The ribosomal protein uL10 from Psychrobacter arcticus presents a mixed surface: helices rich in leucine, isoleucine, valine and methionine lie beside charged side chains and exposed loop backbone. A binder, here a nanobody, has to cover the greasy parts without leaving buried polar groups short of partners.

Target sequence: MALTLEQKQQVVAEVSEVAANAYSAVAAEYHGIGVAKLTKLREQAREKGVVLKVVKNTLAKRAFEGTKFESMSDRMTGPLLLAFSMEDLGSAARVVFDFSKDNKALETKLVSVGGVVYGPEELERVSKLPTRDEAISILMATMNAPVTKLVQTMNAVPGKLVRTVAAIKDAKEAA

Starting nanobody: QVQLQESGGGLVQAGGSLRLSCAASGNIYFYYIMGWYRQAPGKEREFVAAILYEGITKYADSVKGRFTISRDNAKNTVYLQMNSLKPEDTAVYYCASLLLGYWGQGTQVTVSS

Computed backbone of the complex, before any changes:
Amino acid sequence: MALTLEQKQQVVAEVSEVAANAYSAVAAEYHGIGVAKLTKLREQAREKGVVLKVVKNTLAKRAFEGTKFESMSDRMTGPLLLAFSMEDLGSAARVVFDFSKDNKALETKLVSVGGVVYGPEELERVSKLPTRDEAISILMATMNAPVTKLVQTMNAVPGKLVRTVAAIKDAKEAA
Amino acid sequence: QVQLQESGGGLVQAGGSLRLSCAASGNIYFYYIMGWYRQAPGKEREFVAAILYEGITKYADSVKGRFTISRDNAKNTVYLQMNSLKPEDTAVYYCASLLLGYWGQGTQVTVSS
Repeated sequence: MALTLEQKQQVVAEVSEVAANAYSAVAAEYHGIGVAKLTKLREQAREKGVVLKVVKNTLAKRAFEGTKFESMSDRMTGPLLLAFSMEDLGSAARVVFDFSKDNKALETKLVSVGGVVYGPEELERVSKLPTRDEAISILMATMNAPVTKLVQTMNAVPGKLVRTVAAIKDAKEAA
Repeated sequence: QVQLQESGGGLVQAGGSLRLSCAASGNIYFYYIMGWYRQAPGKEREFVAAILYEGITKYADSVKGRFTISRDNAKNTVYLQMNSLKPEDTAVYYCASLLLGYWGQGTQVTVSS
């Protein structure tokens, strides 16, 4: 009969453990997403090391206490799906951004990166951050070449890294 | 405006240690991939060490085992612990944001014989 409190405490503990180990999080409204499409989103998230949680905001806020995501709590309103990046900074944003292109019912409200909360306008930028492997490739390129030569080499890099190369070039010219 | 502020340089005897700090703005794109470079008089600027937000590090062969790069993501600060310093380590050390391509003004490190 009275096991509801213990169950709530377990949900809080599970979400808090995810939050403690996550690099970033995305909160999105998911009104009108059918079961089949939500299942697809869960599969895509699983493939990219992204943990999805649908929990009441009151439980999520309790789970975020003492974590880097605590600053999200004041801005969480309405029913939200939470996506946590467990392997790098950009994976949750990539999953949500890509899915949202074809599914307007998934509407991003908040993006939390590095303990800083952003609005939905930052989703695309975070989705384009390098993956772990891409970032290692950038490091290896900078170890072995002058900054000027690095810019030339990276012109052949896939499009999602082009903005990064341009920023490196601009900062060198500014210095 | 770009804010990379190096500190911790100075004069030290060979075999000694220094710890450099680089405070960065709170923008994650600026802080995501950070590195240290150095330039000795009459030489080209060369790579020393770099660190990703996730903590993965890379070092130039000349400093591997003696220098340690680390970061405090809560303060947006990157550190370079320099141990077993040699006169050849004498240079101006520059902090860099590798994702956005910005440089600090540099801090002088001088290692006396």

Every statement about binding comes from a computed assessment of a modelled structure, with nothing measured. Numbering is sequential along each chain and follows no antibody scheme.

Initially, the nanobody's CDR1 loop lies against target Leu89, Val113, Arg125, Leu129 and Pro130. CDR2 reaches from target Tyr23 to the helix bearing Leu139 and Met143, and CDR3 meets target Pro130. Each candidate carries substitutions in the reference, meaning the best nanobody so far.

## Candidate 1

With Tyr53→Ser, Glu54→Asp and Leu99→Ile, predicted affinity is lower. In the reference, Tyr53 rests on target Tyr23 and Leu89, Glu54 hydrogen-bonds to that leucine's backbone, and Leu99 meets target Pro130. Losing the ring may be costly, but the candidate cannot be placed reliably enough to tell.

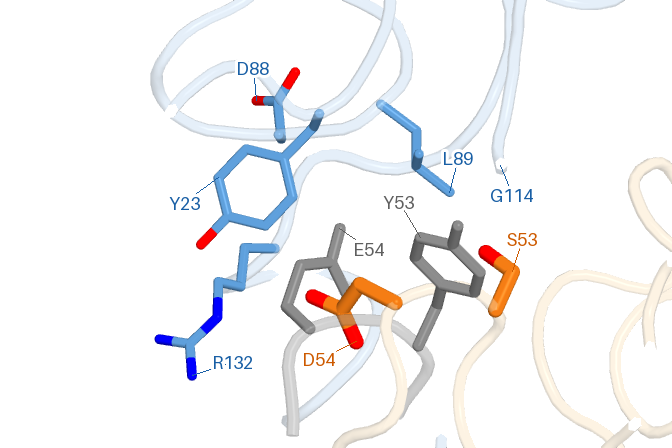
Glu54→Asp and Tyr53→Ser near target Tyr23, Asp88 and Leu89, with old side chains gray, new ones orange and target residues blue. Throughout, dashed lines are the polar contacts of just the one model drawn; the text follows the consensus of the predictions, so the two can differ.

## Candidate 2

Tyr32→His and Lys58→Arg give higher predicted affinity, and both carry forward. His32 keeps target Leu89 and Pro130, though without tyrosine's backbone hydrogen bond, and Arg58 covers target Leu139 and Met143 as lysine does. The benefit may come from a shifted pose, which brings binder Tyr29 onto target Tyr118 and binder Phe30 onto target Arg125.

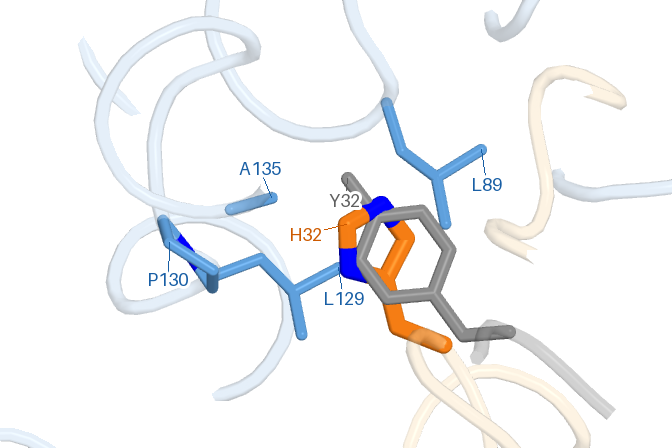
Tyr32→His beside target Leu89, Leu129 and Pro130.

## Candidate 3

The combination of Asn27→Trp, Tyr29→Phe and Arg58→Leu is predicted to bind more weakly. Trp27 adds contact with target Glu122 and Arg125, and Leu58 keeps arginine's partners. Phe29, however, lacks the hydroxyl for the hydrogen bond to target Glu122 and also leaves target Tyr118 and Val126, which may outweigh the gains.

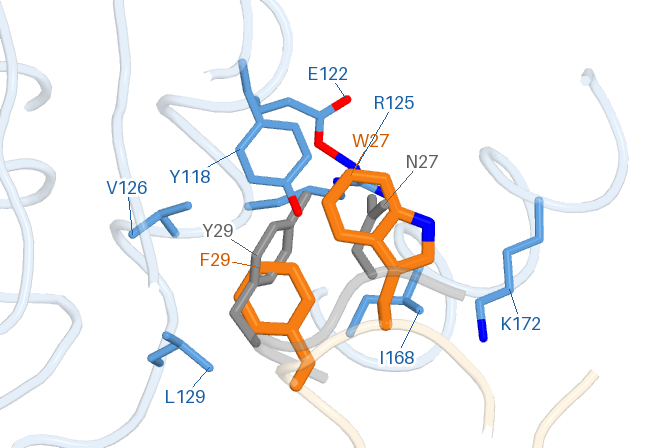
Tyr29→Phe and Asn27→Trp near target Tyr118, Glu122 and Arg125.

## Candidate 4

Asn27→Thr, Ile56→Val and Arg58→Gly leave predicted affinity about the same, so the reference stands. Thr27 still meets target Tyr118, while the shortened CDR2 residues only graze the target helix from Arg132 to Met143. A new contact between binder Leu98 and target Thr142 may compensate.

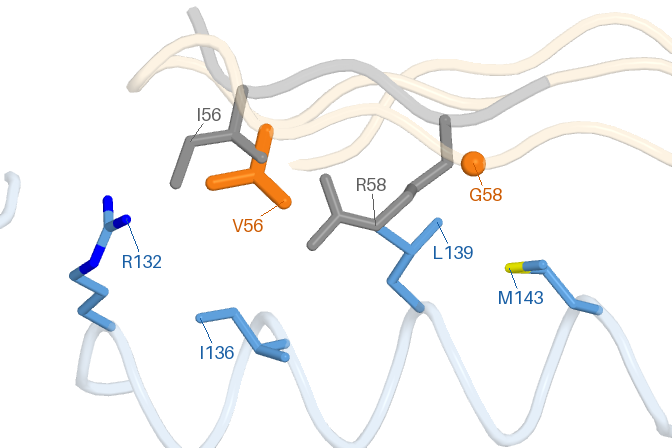
Ile56→Val and Arg58→Gly along target Arg132, Ile136, Leu139 and Met143.

## Candidate 5

After His32→Val and Leu100→Met, predicted affinity is essentially unchanged, and neither is kept. Val32 holds target Leu89 but gives up Pro130, while binder position 100 trades target Pro158 for Ile168. CDR1 loses other contacts as the pose moves, so the even result has no clear explanation.

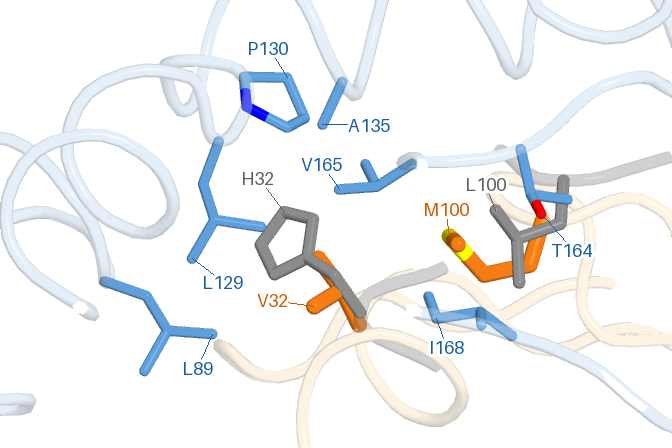
Leu100→Met and His32→Val with target Leu89, Pro130 and Ile168.

## Candidate 6

Tyr31→Ile alone lowers predicted affinity. Neither side chain touches the target consistently, but the pose changes and binder Tyr29 loses target Tyr118, Val126 and its hydrogen bond to Glu122. The effect is probably indirect, perhaps because a β-branched residue reshapes CDR1.

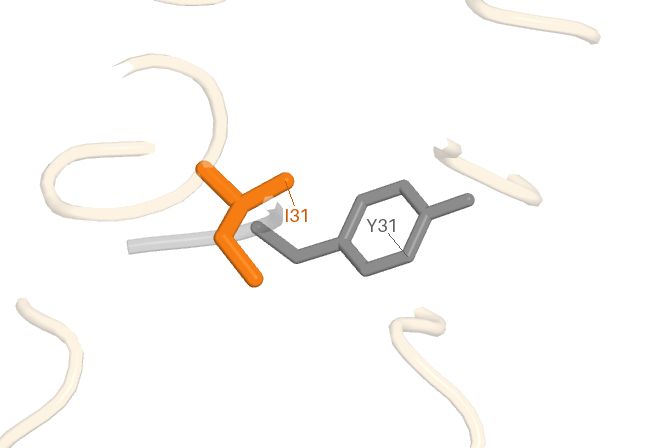
Tyr31→Ile, with no target residue near enough to show.

## Candidate 7

Carrying Ile28→Met, Leu99→Tyr and Gly101→Asp, the nanobody is predicted to bind more weakly. Tyr99 reaches beyond target Pro130 to Leu129, Ala167 and Ile168. However, binder position 28 exchanges target Val113 for Gly114 and loses its backbone hydrogen bond to target Tyr118. Asp101 only brushes target Val147 and Lys172, and its charge may suit this largely nonpolar area poorly.

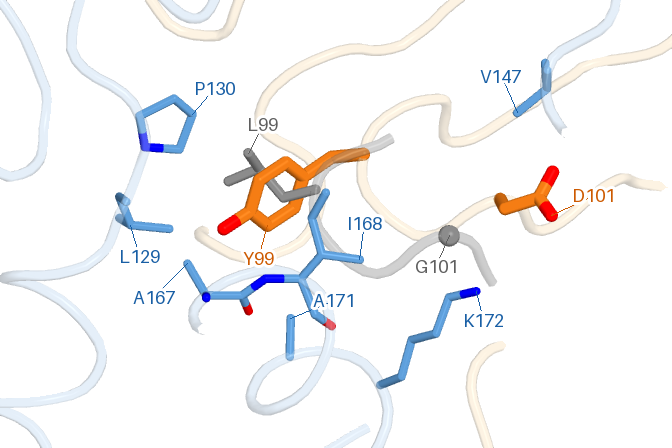
Leu99→Tyr and Gly101→Asp near target Pro130, Val147, Ile168 and Lys172.

## Candidate 8

Predicted affinity is higher with Glu54→Asp, Leu99→Ile and Gly101→Trp, making this the reference. Where glycine hardly reaches the target, Trp101 in CDR3 lays its broad ring against target Thr142, Leu150, Met154 and Ile168. Ile99 retains target Pro130, and Asp54 retains target Tyr23 but loses Asp88 and the bond to Leu89.

Burying nonpolar surface under tryptophan is a plausible cause, though it is not isolated. CDR1 also resettles, with Ile28 gaining target Arg125, Val126 and Leu129 as Tyr29 loses its bond to target Glu122.

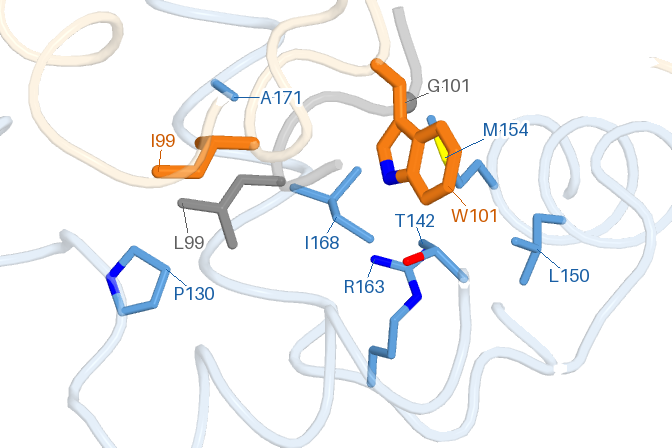
Leu99→Ile and Gly101→Trp with target Pro130, Thr142, Leu150 and Met154.

## Candidate 9

Tyr31→Ile, tried on the new reference, again gives lower predicted affinity. This time Tyr31 lies on target Val113 and Gly114, whereas isoleucine touches target Leu89 and Val113. Binder Ile28 also loses target Leu129. Both results at this position fit a role for tyrosine in organizing CDR1.

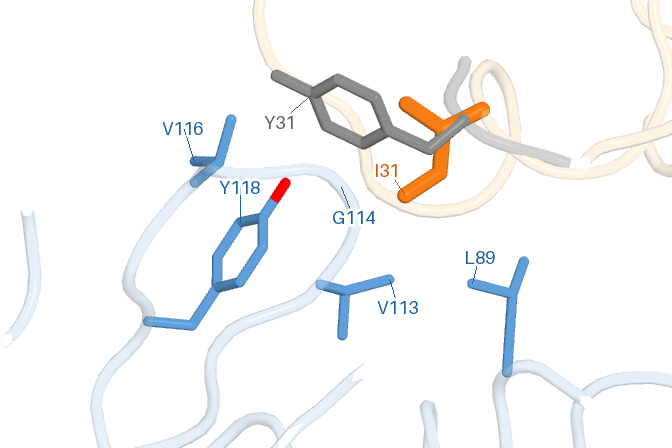
Tyr31→Ile beside target Leu89, Val113 and Gly114.

## Candidate 10

Gly26→Tyr, Asn27→Pro and Tyr59→Arg make predicted affinity far lower. Pro27 sits more firmly on target Tyr118, but Tyr26 and Arg59 lose their predecessors' faint contacts with target Tyr118 and Met143. Binder Ile28 comes away from target Tyr118, Arg125 and Leu129. Removing glycine and adding proline both restrict the backbone, which may distort CDR1.

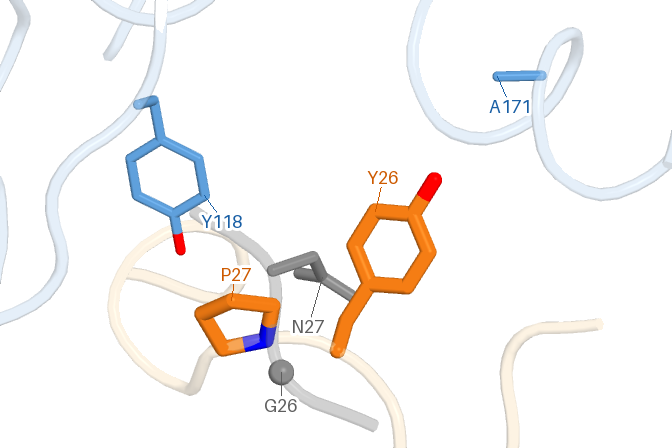
Gly26→Tyr and Asn27→Pro near target Tyr118 and Ala171, with the old binder superimposed on the new pose.

## Candidate 11

The pair His32→Gln and Tyr53→Leu yields a nanobody predicted to bind far more weakly. Gln32 preserves the reference's hydrogen bond to the target Pro130 backbone but loses target Leu129. Tyr53 spans target Tyr23, Glu87, Asp88, Leu89 and Arg132 and bonds to the Glu87 backbone, while leucine keeps only Leu89. This partly polar patch probably suits a ring with a hydroxyl better than a plain aliphatic group.

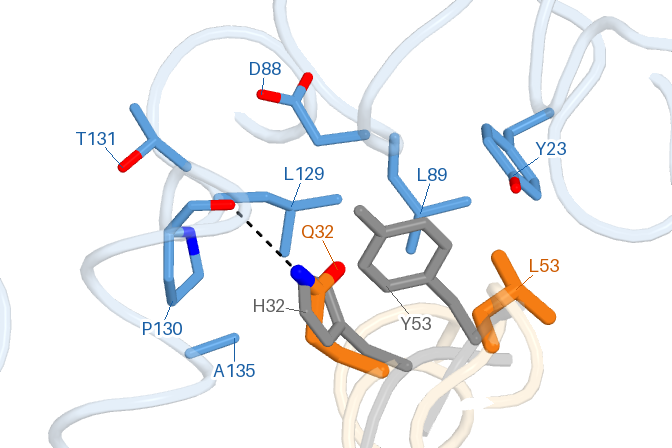
His32→Gln and Tyr53→Leu with target Tyr23, Asp88, Leu89 and Pro130.

## Candidate 12

With Ile33→Leu alone, the design is predicted to bind more tightly and becomes the reference. Isoleucine at this CDR1 position merely skims target Ala135, whereas leucine settles against target Ile138 and Leu139. The two are isomers, so moving the branch outward apparently gives a better fit to the hydrophobic helix.

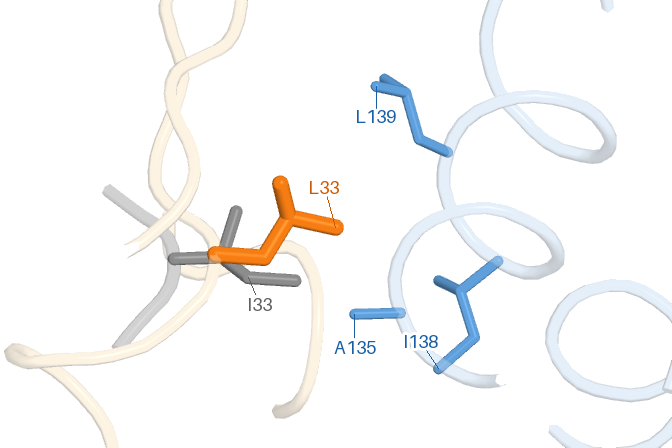
Ile33→Leu beside target Ala135, Ile138 and Leu139.

## Candidate 13

Together, Tyr29→Phe, Tyr31→Ser and His32→Tyr lower predicted affinity sharply. Phe29 adds target Arg125 and Tyr32 adds target Ala135, but Ser31 lets go of target Val113 and Gly114. Binder Ile28 also loses target Tyr118, Glu122 and Val126. This agrees with Tyr31 supporting the loop, although the other substitutions may contribute.

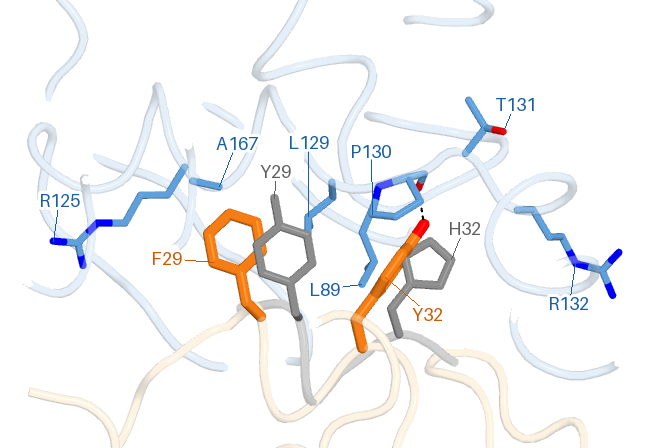
His32→Tyr and Tyr29→Phe near target Leu89, Arg125, Leu129 and Pro130.

## Candidate 14

Leu98→Ile makes no appreciable difference to predicted affinity and is not retained. Both isomers sit at the fringe of target Ile138, Leu139 and Thr142, so branching probably matters little at this loosely engaged CDR3 position.

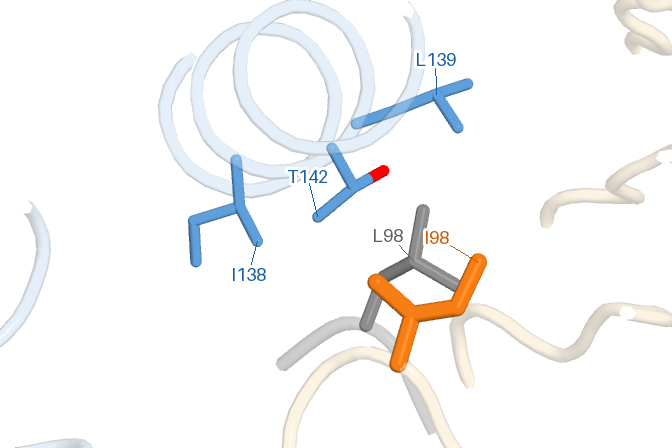
Leu98→Ile near target Ile138, Leu139 and Thr142.

## Candidate 15

Introducing Leu33→Thr and Trp101→Ser weakens predicted binding. Leu33's contacts with target Ile138 and Leu139 disappear, as do Trp101's with target Thr142 and Val151. The small polar replacements scarcely reach the surface, which suggests that nonpolar bulk matters at one or both positions.

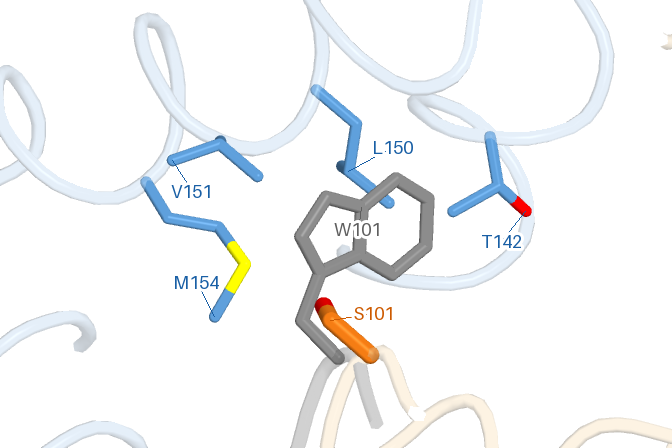
Trp101→Ser with target Thr142, Leu150, Val151 and Met154.

## Candidate 16

For Ile28→Val with Tyr53→His, predicted affinity is much lower. Val28 keeps target Tyr118 and Val126 while exchanging Glu122 and Leu129 for Val113 and Arg125. His53 still meets target Tyr23, Asp88 and Leu89, but loses both the contact with target Arg132 and the hydrogen bond to its backbone. Histidine may be too short to bridge this patch.

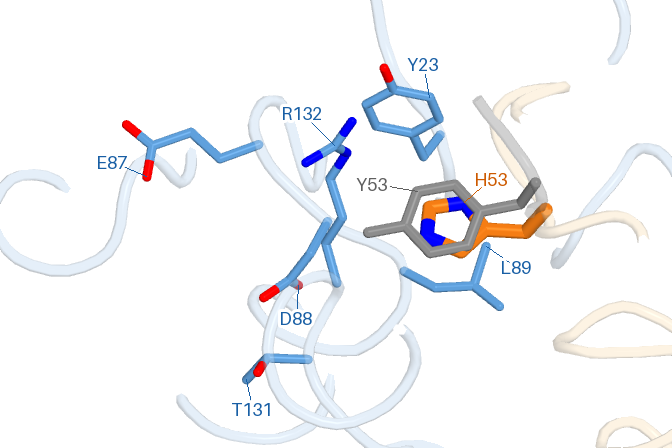
Tyr53→His among target Tyr23, Asp88, Leu89 and Arg132.

## Candidate 17

When Ile28→Val comes with Ile56→Leu, predicted affinity is higher, and both are kept. Val28 rests on target Val113, Tyr118 and Val126. In CDR2, Leu56 makes a hydrophobic contact with target Ile136, where isoleucine only grazes target Arg132. Binder Tyr53 switches its hydrogen bond to the target Glu87 backbone. Since candidate 16 shares Val28, its drop likely stems from His53, though the gain here cannot be assigned to either substitution.

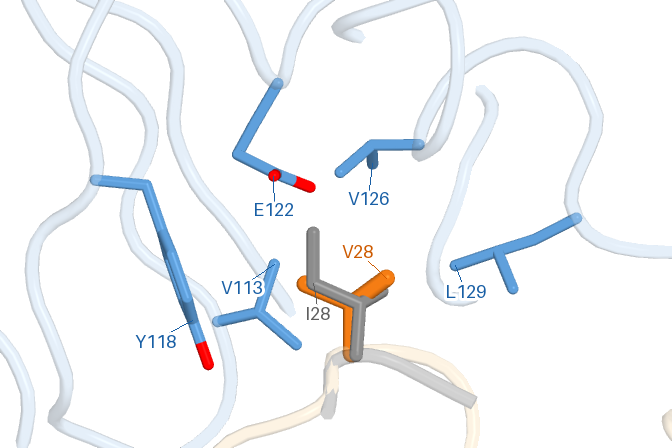
Ile28→Val beside target Val113, Tyr118 and Val126.

## What the predictions favor

Candidate 17 is the best overall, with a confidently modelled interface, and is predicted to bind far more tightly than the start. It carries Ile28→Val, Tyr32→His, Ile33→Leu, Glu54→Asp, Ile56→Leu, Lys58→Arg, Leu99→Ile and Gly101→Trp.

Final nanobody: QVQLQESGGGLVQAGGSLRLSCAASGNVYFYHLMGWYRQAPGKEREFVAAILYDGLTRYADSVKGRFTISRDNAKNTVYLQMNSLKPEDTAVYYCASLILWYWGQGTQVTVSS

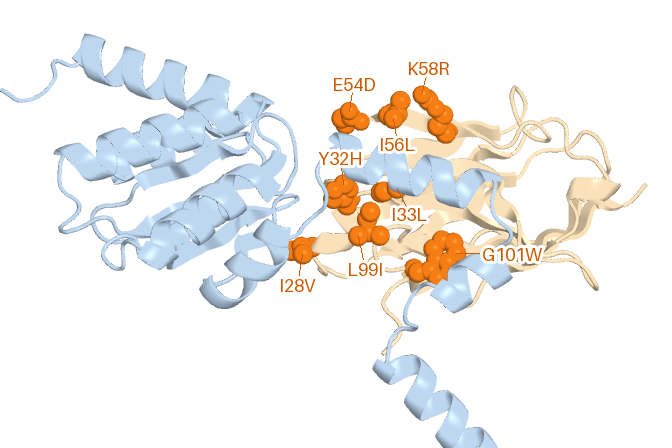
The final complex, with the target pale blue, the binder pale orange and side chains that differ from the start as orange spheres.

Along the target's helices, the predictions favor well-fitted nonpolar side chains: Leu33 on target Leu139, Leu56 on target Ile136, and Trp101 on target Thr142, Leu150 and Met154. Binder Phe47 and Arg58 cover target Leu139 and Met143, although position 58 appears more tolerant.

At the polar edge, they favor Tyr53, which combines aromatic packing with a hydrogen bond to the target backbone. Beside it, Asp54 forms a salt bridge with target Arg132. In CDR1, the favored arrangement has an aliphatic residue at 28 against target Tyr118 and Val126, Tyr31 over target Val113 and Gly114, and His32 bonded to the target Pro130 backbone.

The predictions argue most directly against replacing binder Tyr31. On the evidence of combined substitutions, they also disfavor smaller residues at 53, phenylalanine at 29, small polar residues at 33 and 101, and a more restricted backbone at 26 and 27.